Interviewer: How does an antibody grip a largely helical surface crowded with charged side chains that water already solvates well? That is the problem at this site on a PspA/IM30 family protein from Parabacteroides distasonis.

The target is: MKKILSILRGKKQTERLSELRSQEIMRALDSALNNVEEQKVLADIRYHEEINNLGDDGVNYKSKINQLIEYKETIINADNTIQAINEIKKDLDSEVEDINP

The starting antibody Fv is: VH: EVQLVESGGGVVQPGGSLRLSCVASGFTVKNHHMNWVRQAPGKGLEWVAFVRHKFNMNYYAESVRGRFTISRDDSKNTVFLQMDSLRPEDTAIYYCAKDIRFKDDGSLTRAFDHWGQGTLVTVSS VL: QSALTQPASVSGSPGQSITISCTGTSSSPVFSEGVSWYRQHPGEAPKAIIFDTSRRPSGISNRFSGSKFGNTASLTISGLQAEDEADYYCAAQGYSDRILFGGGTKVTVL

This is the structural model for those sequences.
Amino acid sequence: MKKILSILRGKKQTERLSELRSQEIMRALDSALNNVEEQKVLADIRYHEEINNLGDDGVNYKSKINQLIEYKETIINADNTIQAINEIKKDLDSEVEDINP
Amino acid sequence: EVQLVESGGGVVQPGGSLRLSCVASGFTVKNHHMNWVRQAPGKGLEWVAFVRHKFNMNYYAESVRGRFTISRDDSKNTVFLQMDSLRPEDTAIYYCAKDIRFKDDGSLTRAFDHWGQGTLVTVSS
Amino acid sequence: QSALTQPASVSGSPGQSITISCTGTSSSPVFSEGVSWYRQHPGEAPKAIIFDTSRRPSGISNRFSGSKFGNTASLTISGLQAEDEADYYCAAQGYSDRILFGGGTKVTVL
């Protein structure tokens, strides 16, 4: 009887540690997602501010266009990163099969 | 034949607490993200919280973070919403909603395919 | 302010088609994970009518169709009937698995 209870406790501990590790990975992905989202929001704000100021200084048109391109590239890269993180989160949500083959 | 039945709503004073329950039948709650969605009188829908179907992780709207706690009891097929430090702006009908994501239907979208009837929470002095 | 913008109201006559728009902001990763639509009759719980942008749950009339283009999703109701008079909400996944609802559209059948 104690031997059976010991085996069951050992199995529960292993499942708990695996769950805790998966939880840590998901929290890290959530943190990374929040950081990328903040960078996207900032780039989007700056892009629209620069668009609204276009034409104020004809000497600076080339510099302003380069800045707009950089903001757009930041936004696009952020969107790709967000999509990749979300796909990883979906894979983690679907990974029950490794425990129950 | 999926059913969600909410209960535990009522009238409380500001700063009070309530615990909502959502009893599910026709499916197993532990296999789904389970959500609370609220609707203030005359207003639109507002997502409140969800419990992820695994990893023991909970997510909250910013308006309720630190005051509300979602949980579930898989043995009772029930989802809970503990609401503490209630405010007048928390007055709403609270719906329990089943998330369709991670079903065999091939959907990857978060969508609420079944809703309960709702339970009314009124926070007033 | 909702993160998803819907018109406050749309109206049509019986038999006509109407379209409800749902537009996300440029700072939001809406619609890459699809969009869902909910109908709510007065005094009732919402009911899903479209999920994954264009798919209908079992029991939903093929008069309801959904689509998206860019940062705008659309719900079209063809053959408008009196029972279609309701509030309609779009929803999409926001950042960090949060759900965003549109502000809702009241559909009136004239």

Designer: Every structure and outcome here is a computed prediction, with no binding measurements behind it. Numbering is sequential along each chain. H: and L: mark the antibody's heavy and light chains, and target residues have no prefix. Each mutant is compared with the parent, the best design so far.

Interviewer: Does L:S96H give the target a stronger partner?

Designer: No, an equivalent one is predicted, so the parent stays. In CDR-L3, serine hydrogen-bonds to Asn34 and, through its backbone, to Glu37. Histidine keeps the first bond, loses the second and rests against Asp30, Leu33 and Asn34, apparently an even trade.

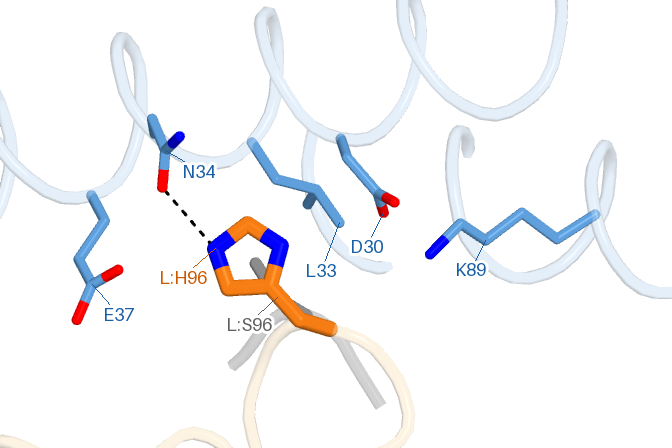
L:S96H near Asp30, Leu33, Asn34 and Glu37, with the old side chain gray, the new one orange and target residues blue. Dashes in these pictures mark polar contacts in a single prediction; the text counts only contacts that most of the models share.

Interviewer: Is binding preserved, improved or reduced following H:Y59F?

Designer: Reduced, in the prediction. This CDR-H2 tyrosine lies against Asp30 and hydrogen-bonds to it. Phenylalanine lacks only the hydroxyl, suggesting that the bond matters, though the mutant cannot be placed reliably.

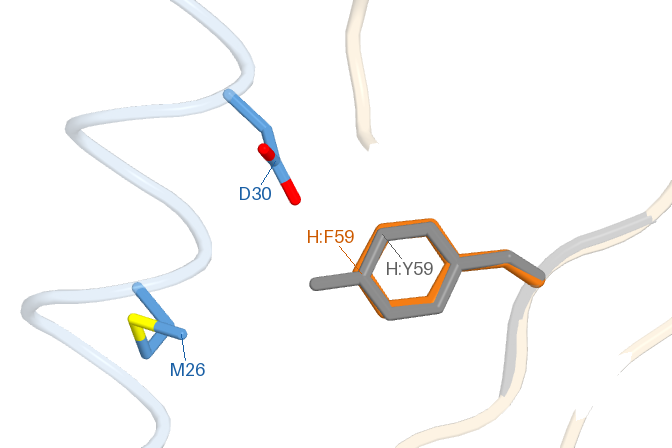
H:Y59F with Met26 and Asp30.

Interviewer: Briefly: L:S96T and binding?

Designer: No clear predicted effect, so serine stays. Threonine exchanges the bonds to Asn34 and Glu37 for contact with Asp30 and Leu33. Packing seems to compensate for lost hydrogen bonds.

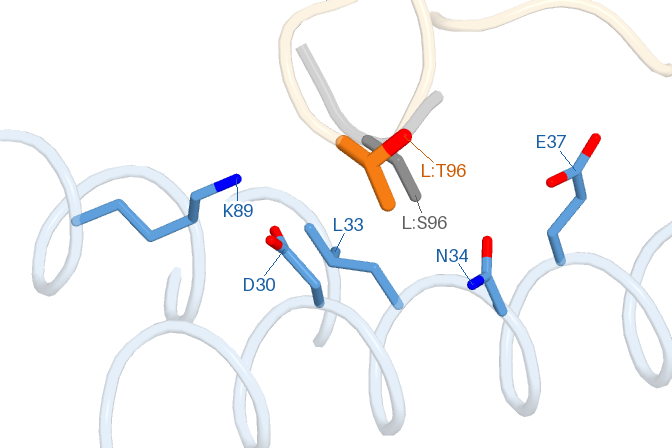
L:S96T with Asp30, Leu33, Asn34 and Glu37.

Interviewer: Does H:K54R make a stronger partner?

Designer: Yes, a stronger one is predicted, and it becomes the parent. In CDR-H2, lysine bonds to the backbone of Leu92, Asp93 and Glu95. Arginine keeps the Leu92 bond, lies against Glu95 and adds a salt bridge to Glu19. Its broad guanidinium group probably helps by linking two stretches of the target.

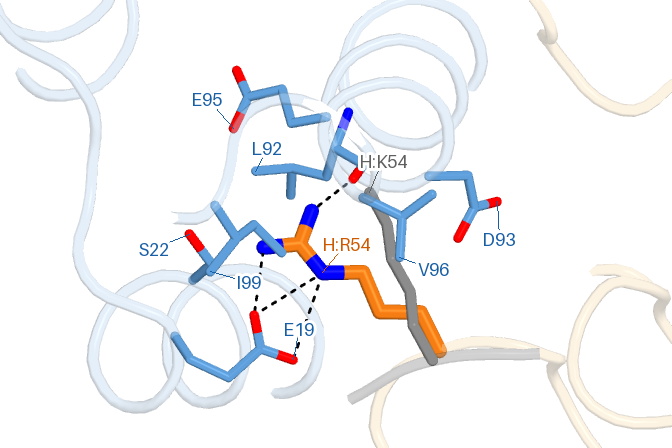
H:K54R with Glu19, Leu92, Asp93 and Glu95.

Interviewer: Does H:F55Y preserve, improve or reduce binding?

Designer: It reduces predicted binding. This CDR-H2 phenylalanine nestles against Glu19, Ser22, Gln23 and Met26. Tyrosine loses the Glu19 and Met26 contacts and bonds to the Leu92 backbone, while H:Arg54 loses its own bond there. Accommodating the hydroxyl may disturb both residues.

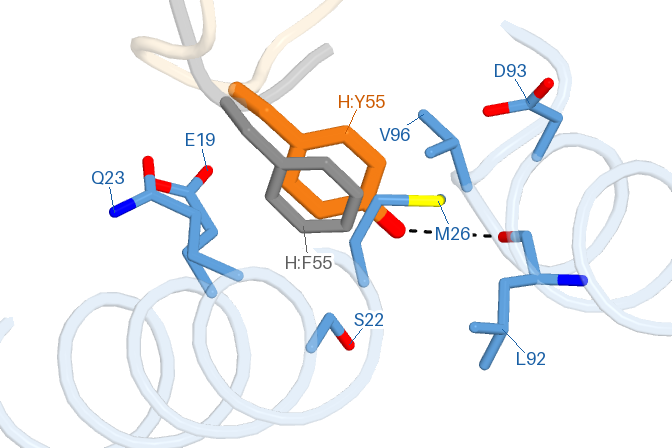
H:F55Y with Glu19, Ser22, Gln23, Met26 and Leu92.

Interviewer: Briefly, H:F55A?

Designer: It greatly impairs predicted binding. No dependable structure emerges, but a methyl group presumably cannot cover the helix surface that the ring occupies.

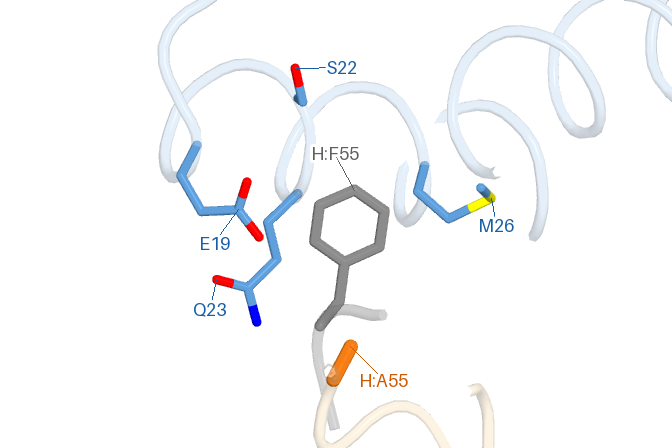
H:F55A laid onto the parent's pose, with Glu19, Ser22, Gln23 and Met26.

Interviewer: Could you check whether H:R52M gives a stronger partner?

Designer: It gives a far weaker one, by prediction. This CDR-H2 arginine touches Met26 and forms a salt bridge with Asp93, despite the nearby positive Lys89. The mutant's placement is uncertain, but methionine is neutral, so losing that bridge is a likely cause.

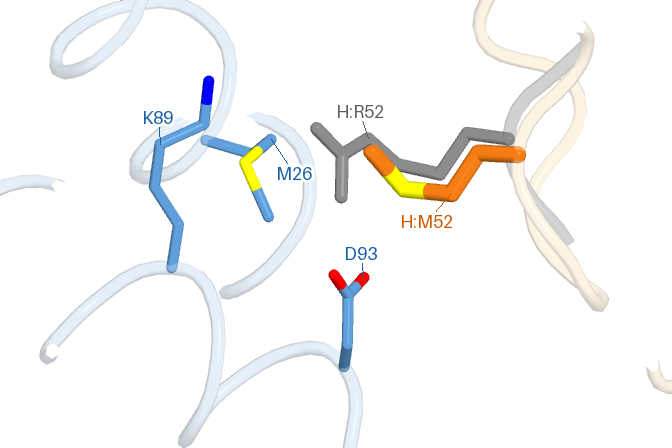
H:R52M laid onto the parent's pose, with Met26, Lys89 and Asp93.

Interviewer: How does binding fare following H:L108R together with L:Y95F?

Designer: It improves in the model, and both are carried forward. In CDR-H3, leucine has no lasting contact, whereas arginine makes a backbone hydrogen bond to Lys90. In CDR-L3, phenylalanine gives up tyrosine's bond to Lys40, stays against Glu37 and adds the nonpolar Val41. Either change, or both, could be responsible.

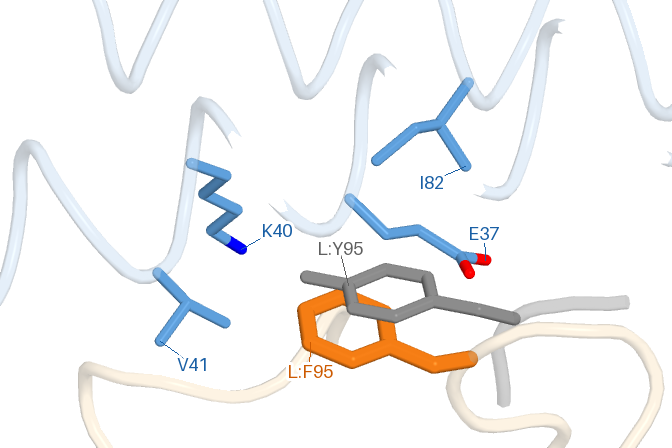
L:Y95F with Glu37, Lys40, Val41 and Ile82.

Interviewer: L:E33L and binding?

Designer: Predicted binding is greatly impaired. Leucine keeps this CDR-L1 glutamate's contact with Asn86 but loses its salt bridge to Lys90. That pairing apparently outweighs any repulsion from nearby Glu87.

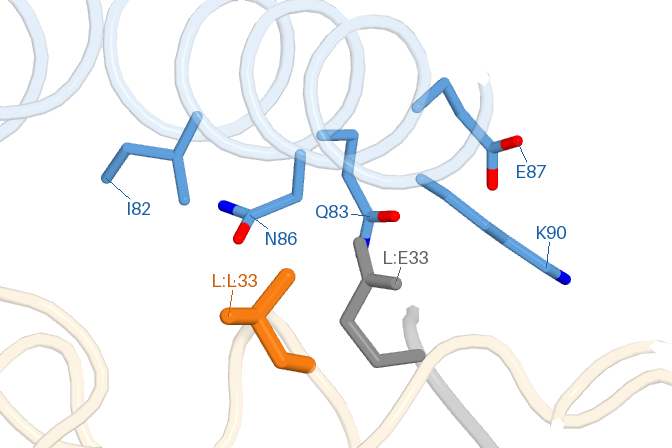
L:E33L with Asn86, Glu87 and Lys90.

Interviewer: Do H:N31S and H:Y59D together make a stronger partner?

Designer: No, a far weaker one is expected. In CDR-H1, serine loses asparagine's faint touch on Glu97. Aspartate loses tyrosine's hold on Asp30, which might repel it, and H:Arg54 loses its salt bridges. I suspect H:Y59D, but the pair does not isolate it.

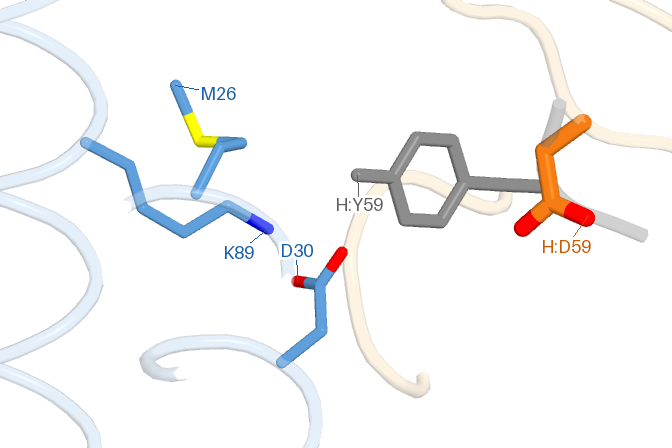
H:Y59D with Met26, Asp30 and Lys89.

Interviewer: Is binding preserved, improved or reduced following H:K103L?

Designer: Reduced, as modelled. Neither residue at this CDR-H3 position touches the target consistently, so contacts do not explain it.

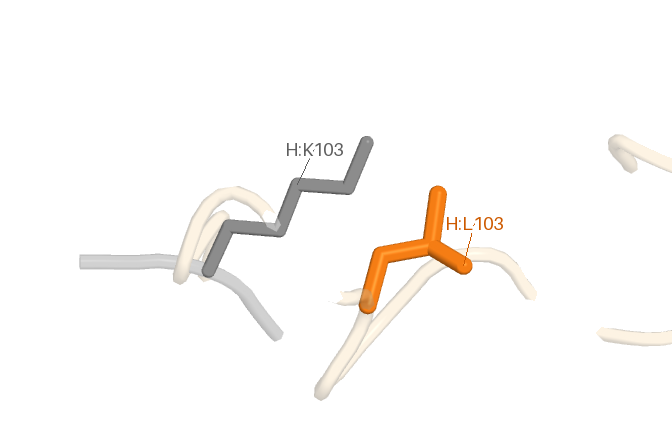
H:K103L, with the parent laid onto the new pose and no target residue close enough to draw.

Interviewer: Briefly, H:Y59W?

Designer: It sharply impairs predicted binding. Tryptophan only grazes Asp30, losing tyrosine's hydrogen bond. Its larger ring probably cannot put a donor in the same place.

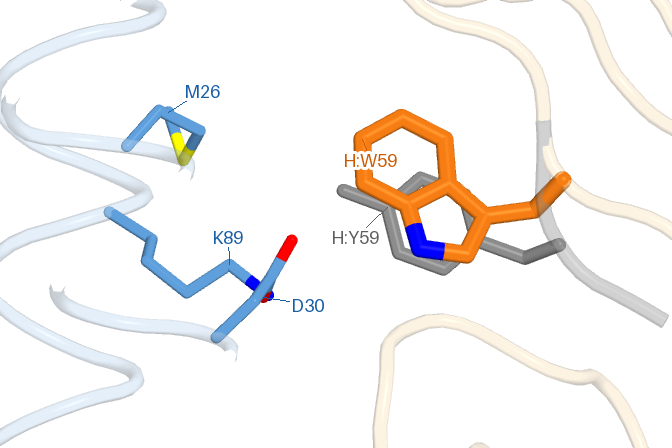
H:Y59W with Met26, Asp30 and Lys89.

Interviewer: Does H:F55P give the target a stronger partner?

Designer: No, a far weaker one is predicted. Proline still touches Ser22, Gln23 and Met26, but loses the Glu19 contact and the backbone bond to Gln23, while H:His53 lets go of Asp93. Its constrained backbone may reshape the loop.

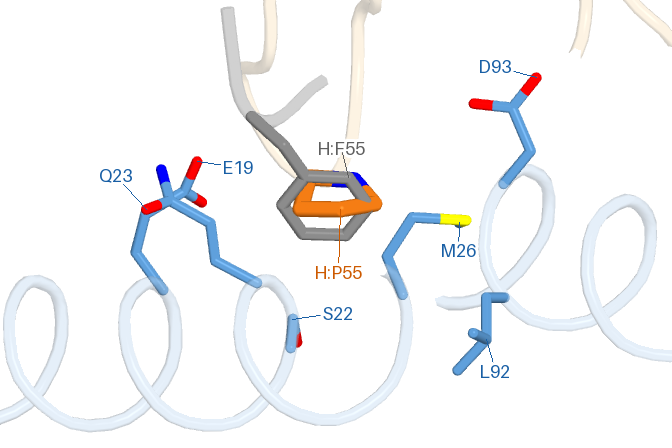
H:F55P with Glu19, Ser22, Gln23, Met26 and Asp93.

Interviewer: Does H:H53R preserve, improve or reduce binding?

Designer: It improves predicted binding, giving a new parent. Arginine retains this CDR-H2 histidine's contacts with Asp93, then adds a bond to the Val96 backbone and a salt bridge to Asp98. Nearby, H:Lys30 and H:Asn31 engage Ile99. A long, positive side chain seems to suit this acidic loop.

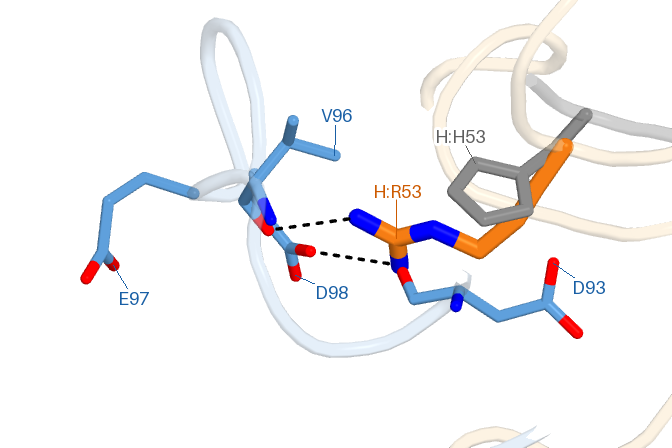
H:H53R with Asp93, Val96, Glu97 and Asp98.

Interviewer: L:S96R and binding?

Designer: Essentially no computed effect, so serine stays. Arginine keeps the Asn34 bond and the backbone bond to Glu37, and adds packing against Asn34, but loses the side-chain bond that serine makes to Glu37 in this parent. It finds no salt bridge.

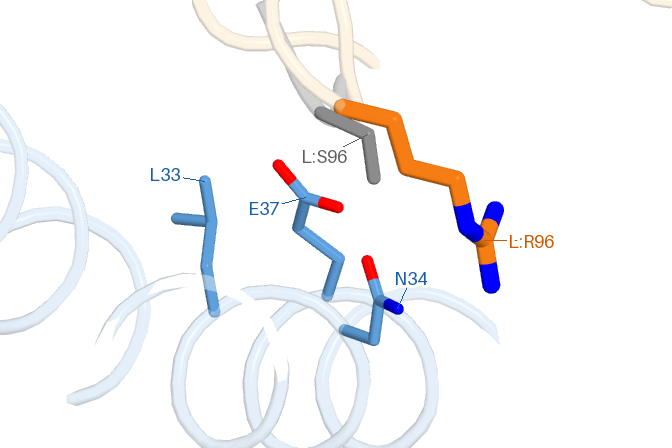
L:S96R with Leu33, Asn34 and Glu37.

Interviewer: Does L:S32T make a stronger partner?

Designer: No, an equivalent one in the model, and it is not kept. Both residues merely brush Gln83 from CDR-L1, so the extra methyl probably has little to act on.

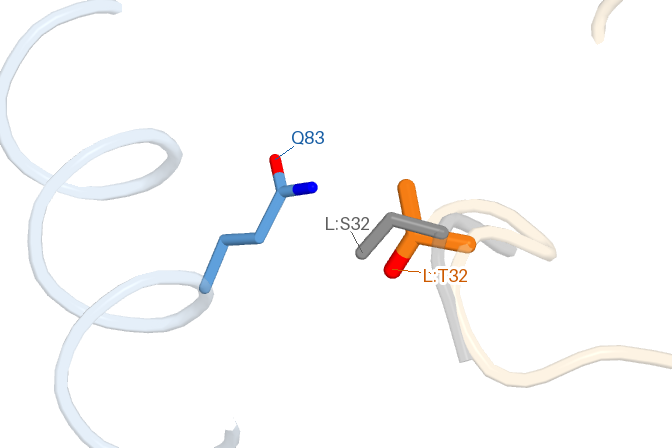
L:S32T with Gln83.

Interviewer: Is binding preserved, improved or reduced following H:R53K?

Designer: Preserved, by prediction, and arginine stays. Lysine loses the bonds to the target's backbone but still lies against Asp93, and it pairs with Glu97 instead of Asp98. Charge and reach seem to matter more than the exact partner.

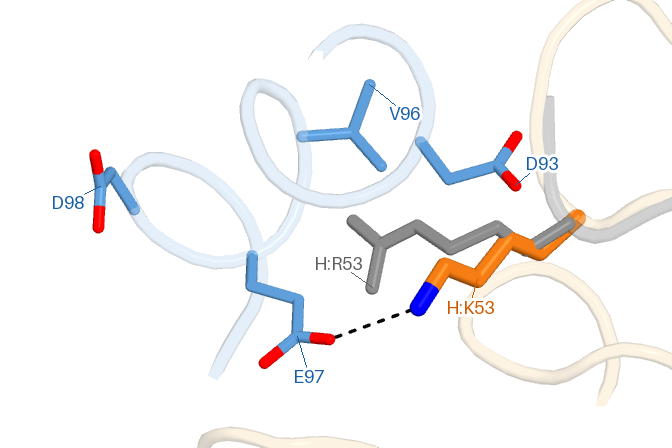
H:R53K with Asp93, Val96, Glu97 and Asp98.

Interviewer: Briefly, H:R54I?

Designer: It impairs predicted binding. Isoleucine contacts Met26, Leu92, Asp93 and Val96, but forfeits the parent's salt bridges to Glu19 and Glu95 and its bond to the Leu92 backbone. Here, packing appears unable to replace polar interactions.

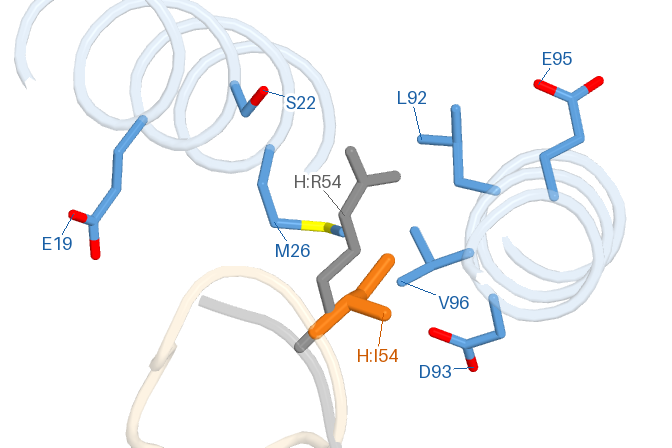
H:R54I with Glu19, Met26, Leu92, Glu95 and Val96.

Interviewer: Which design is best overall?

Designer: The one carrying H:H53R, H:K54R, H:L108R and L:Y95F. It is predicted to bind far better than the start, with a confidently modelled interface.

Its sequence is: VH: EVQLVESGGGVVQPGGSLRLSCVASGFTVKNHHMNWVRQAPGKGLEWVAFVRRRFNMNYYAESVRGRFTISRDDSKNTVFLQMDSLRPEDTAIYYCAKDIRFKDDGSRTRAFDHWGQGTLVTVSS VL: QSALTQPASVSGSPGQSITISCTGTSSSPVFSEGVSWYRQHPGEAPKAIIFDTSRRPSGISNRFSGSKFGNTASLTISGLQAEDEADYYCAAQGFSDRILFGGGTKVTVL

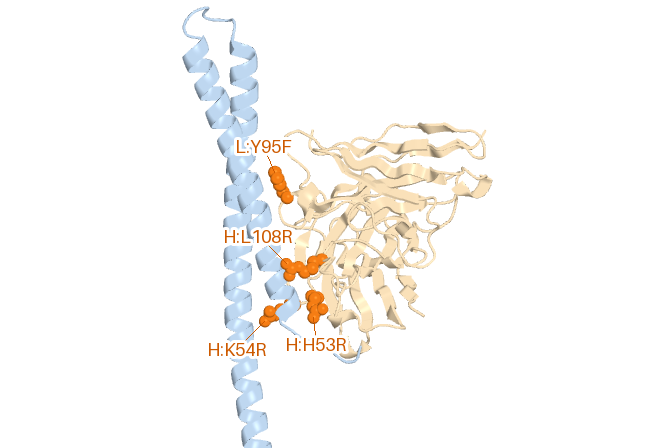
The final complex, with the target pale blue, the binder pale orange and side chains that differ from the start as orange spheres.

Interviewer: What does this target want from a binder?

Designer: The predictions favor long, positive side chains in CDR-H2: H:Arg52 for Asp93, arginine or lysine at H:53 for the acidic loop, and H:Arg54 between Glu19 and Glu95. They also favor two particular rings, H:Phe55 against the helix around Met26 and H:Tyr59 with its hydroxyl on Asp30. Charge has to match locally, since Lys90 is paired with the negative L:Glu33.

H:Arg108, which bridges to Glu87 and Asp91 in the final model, and L:Phe95, beside Val41, are supported only as a pair. L:96 tolerates varied side chains without gain, and L:32 accepts threonine. The predictions argue against trading salt bridges for hydrophobic residues, altering either CDR-H2 ring, or assuming that a residue without steady contacts, such as H:Lys103, is free to change.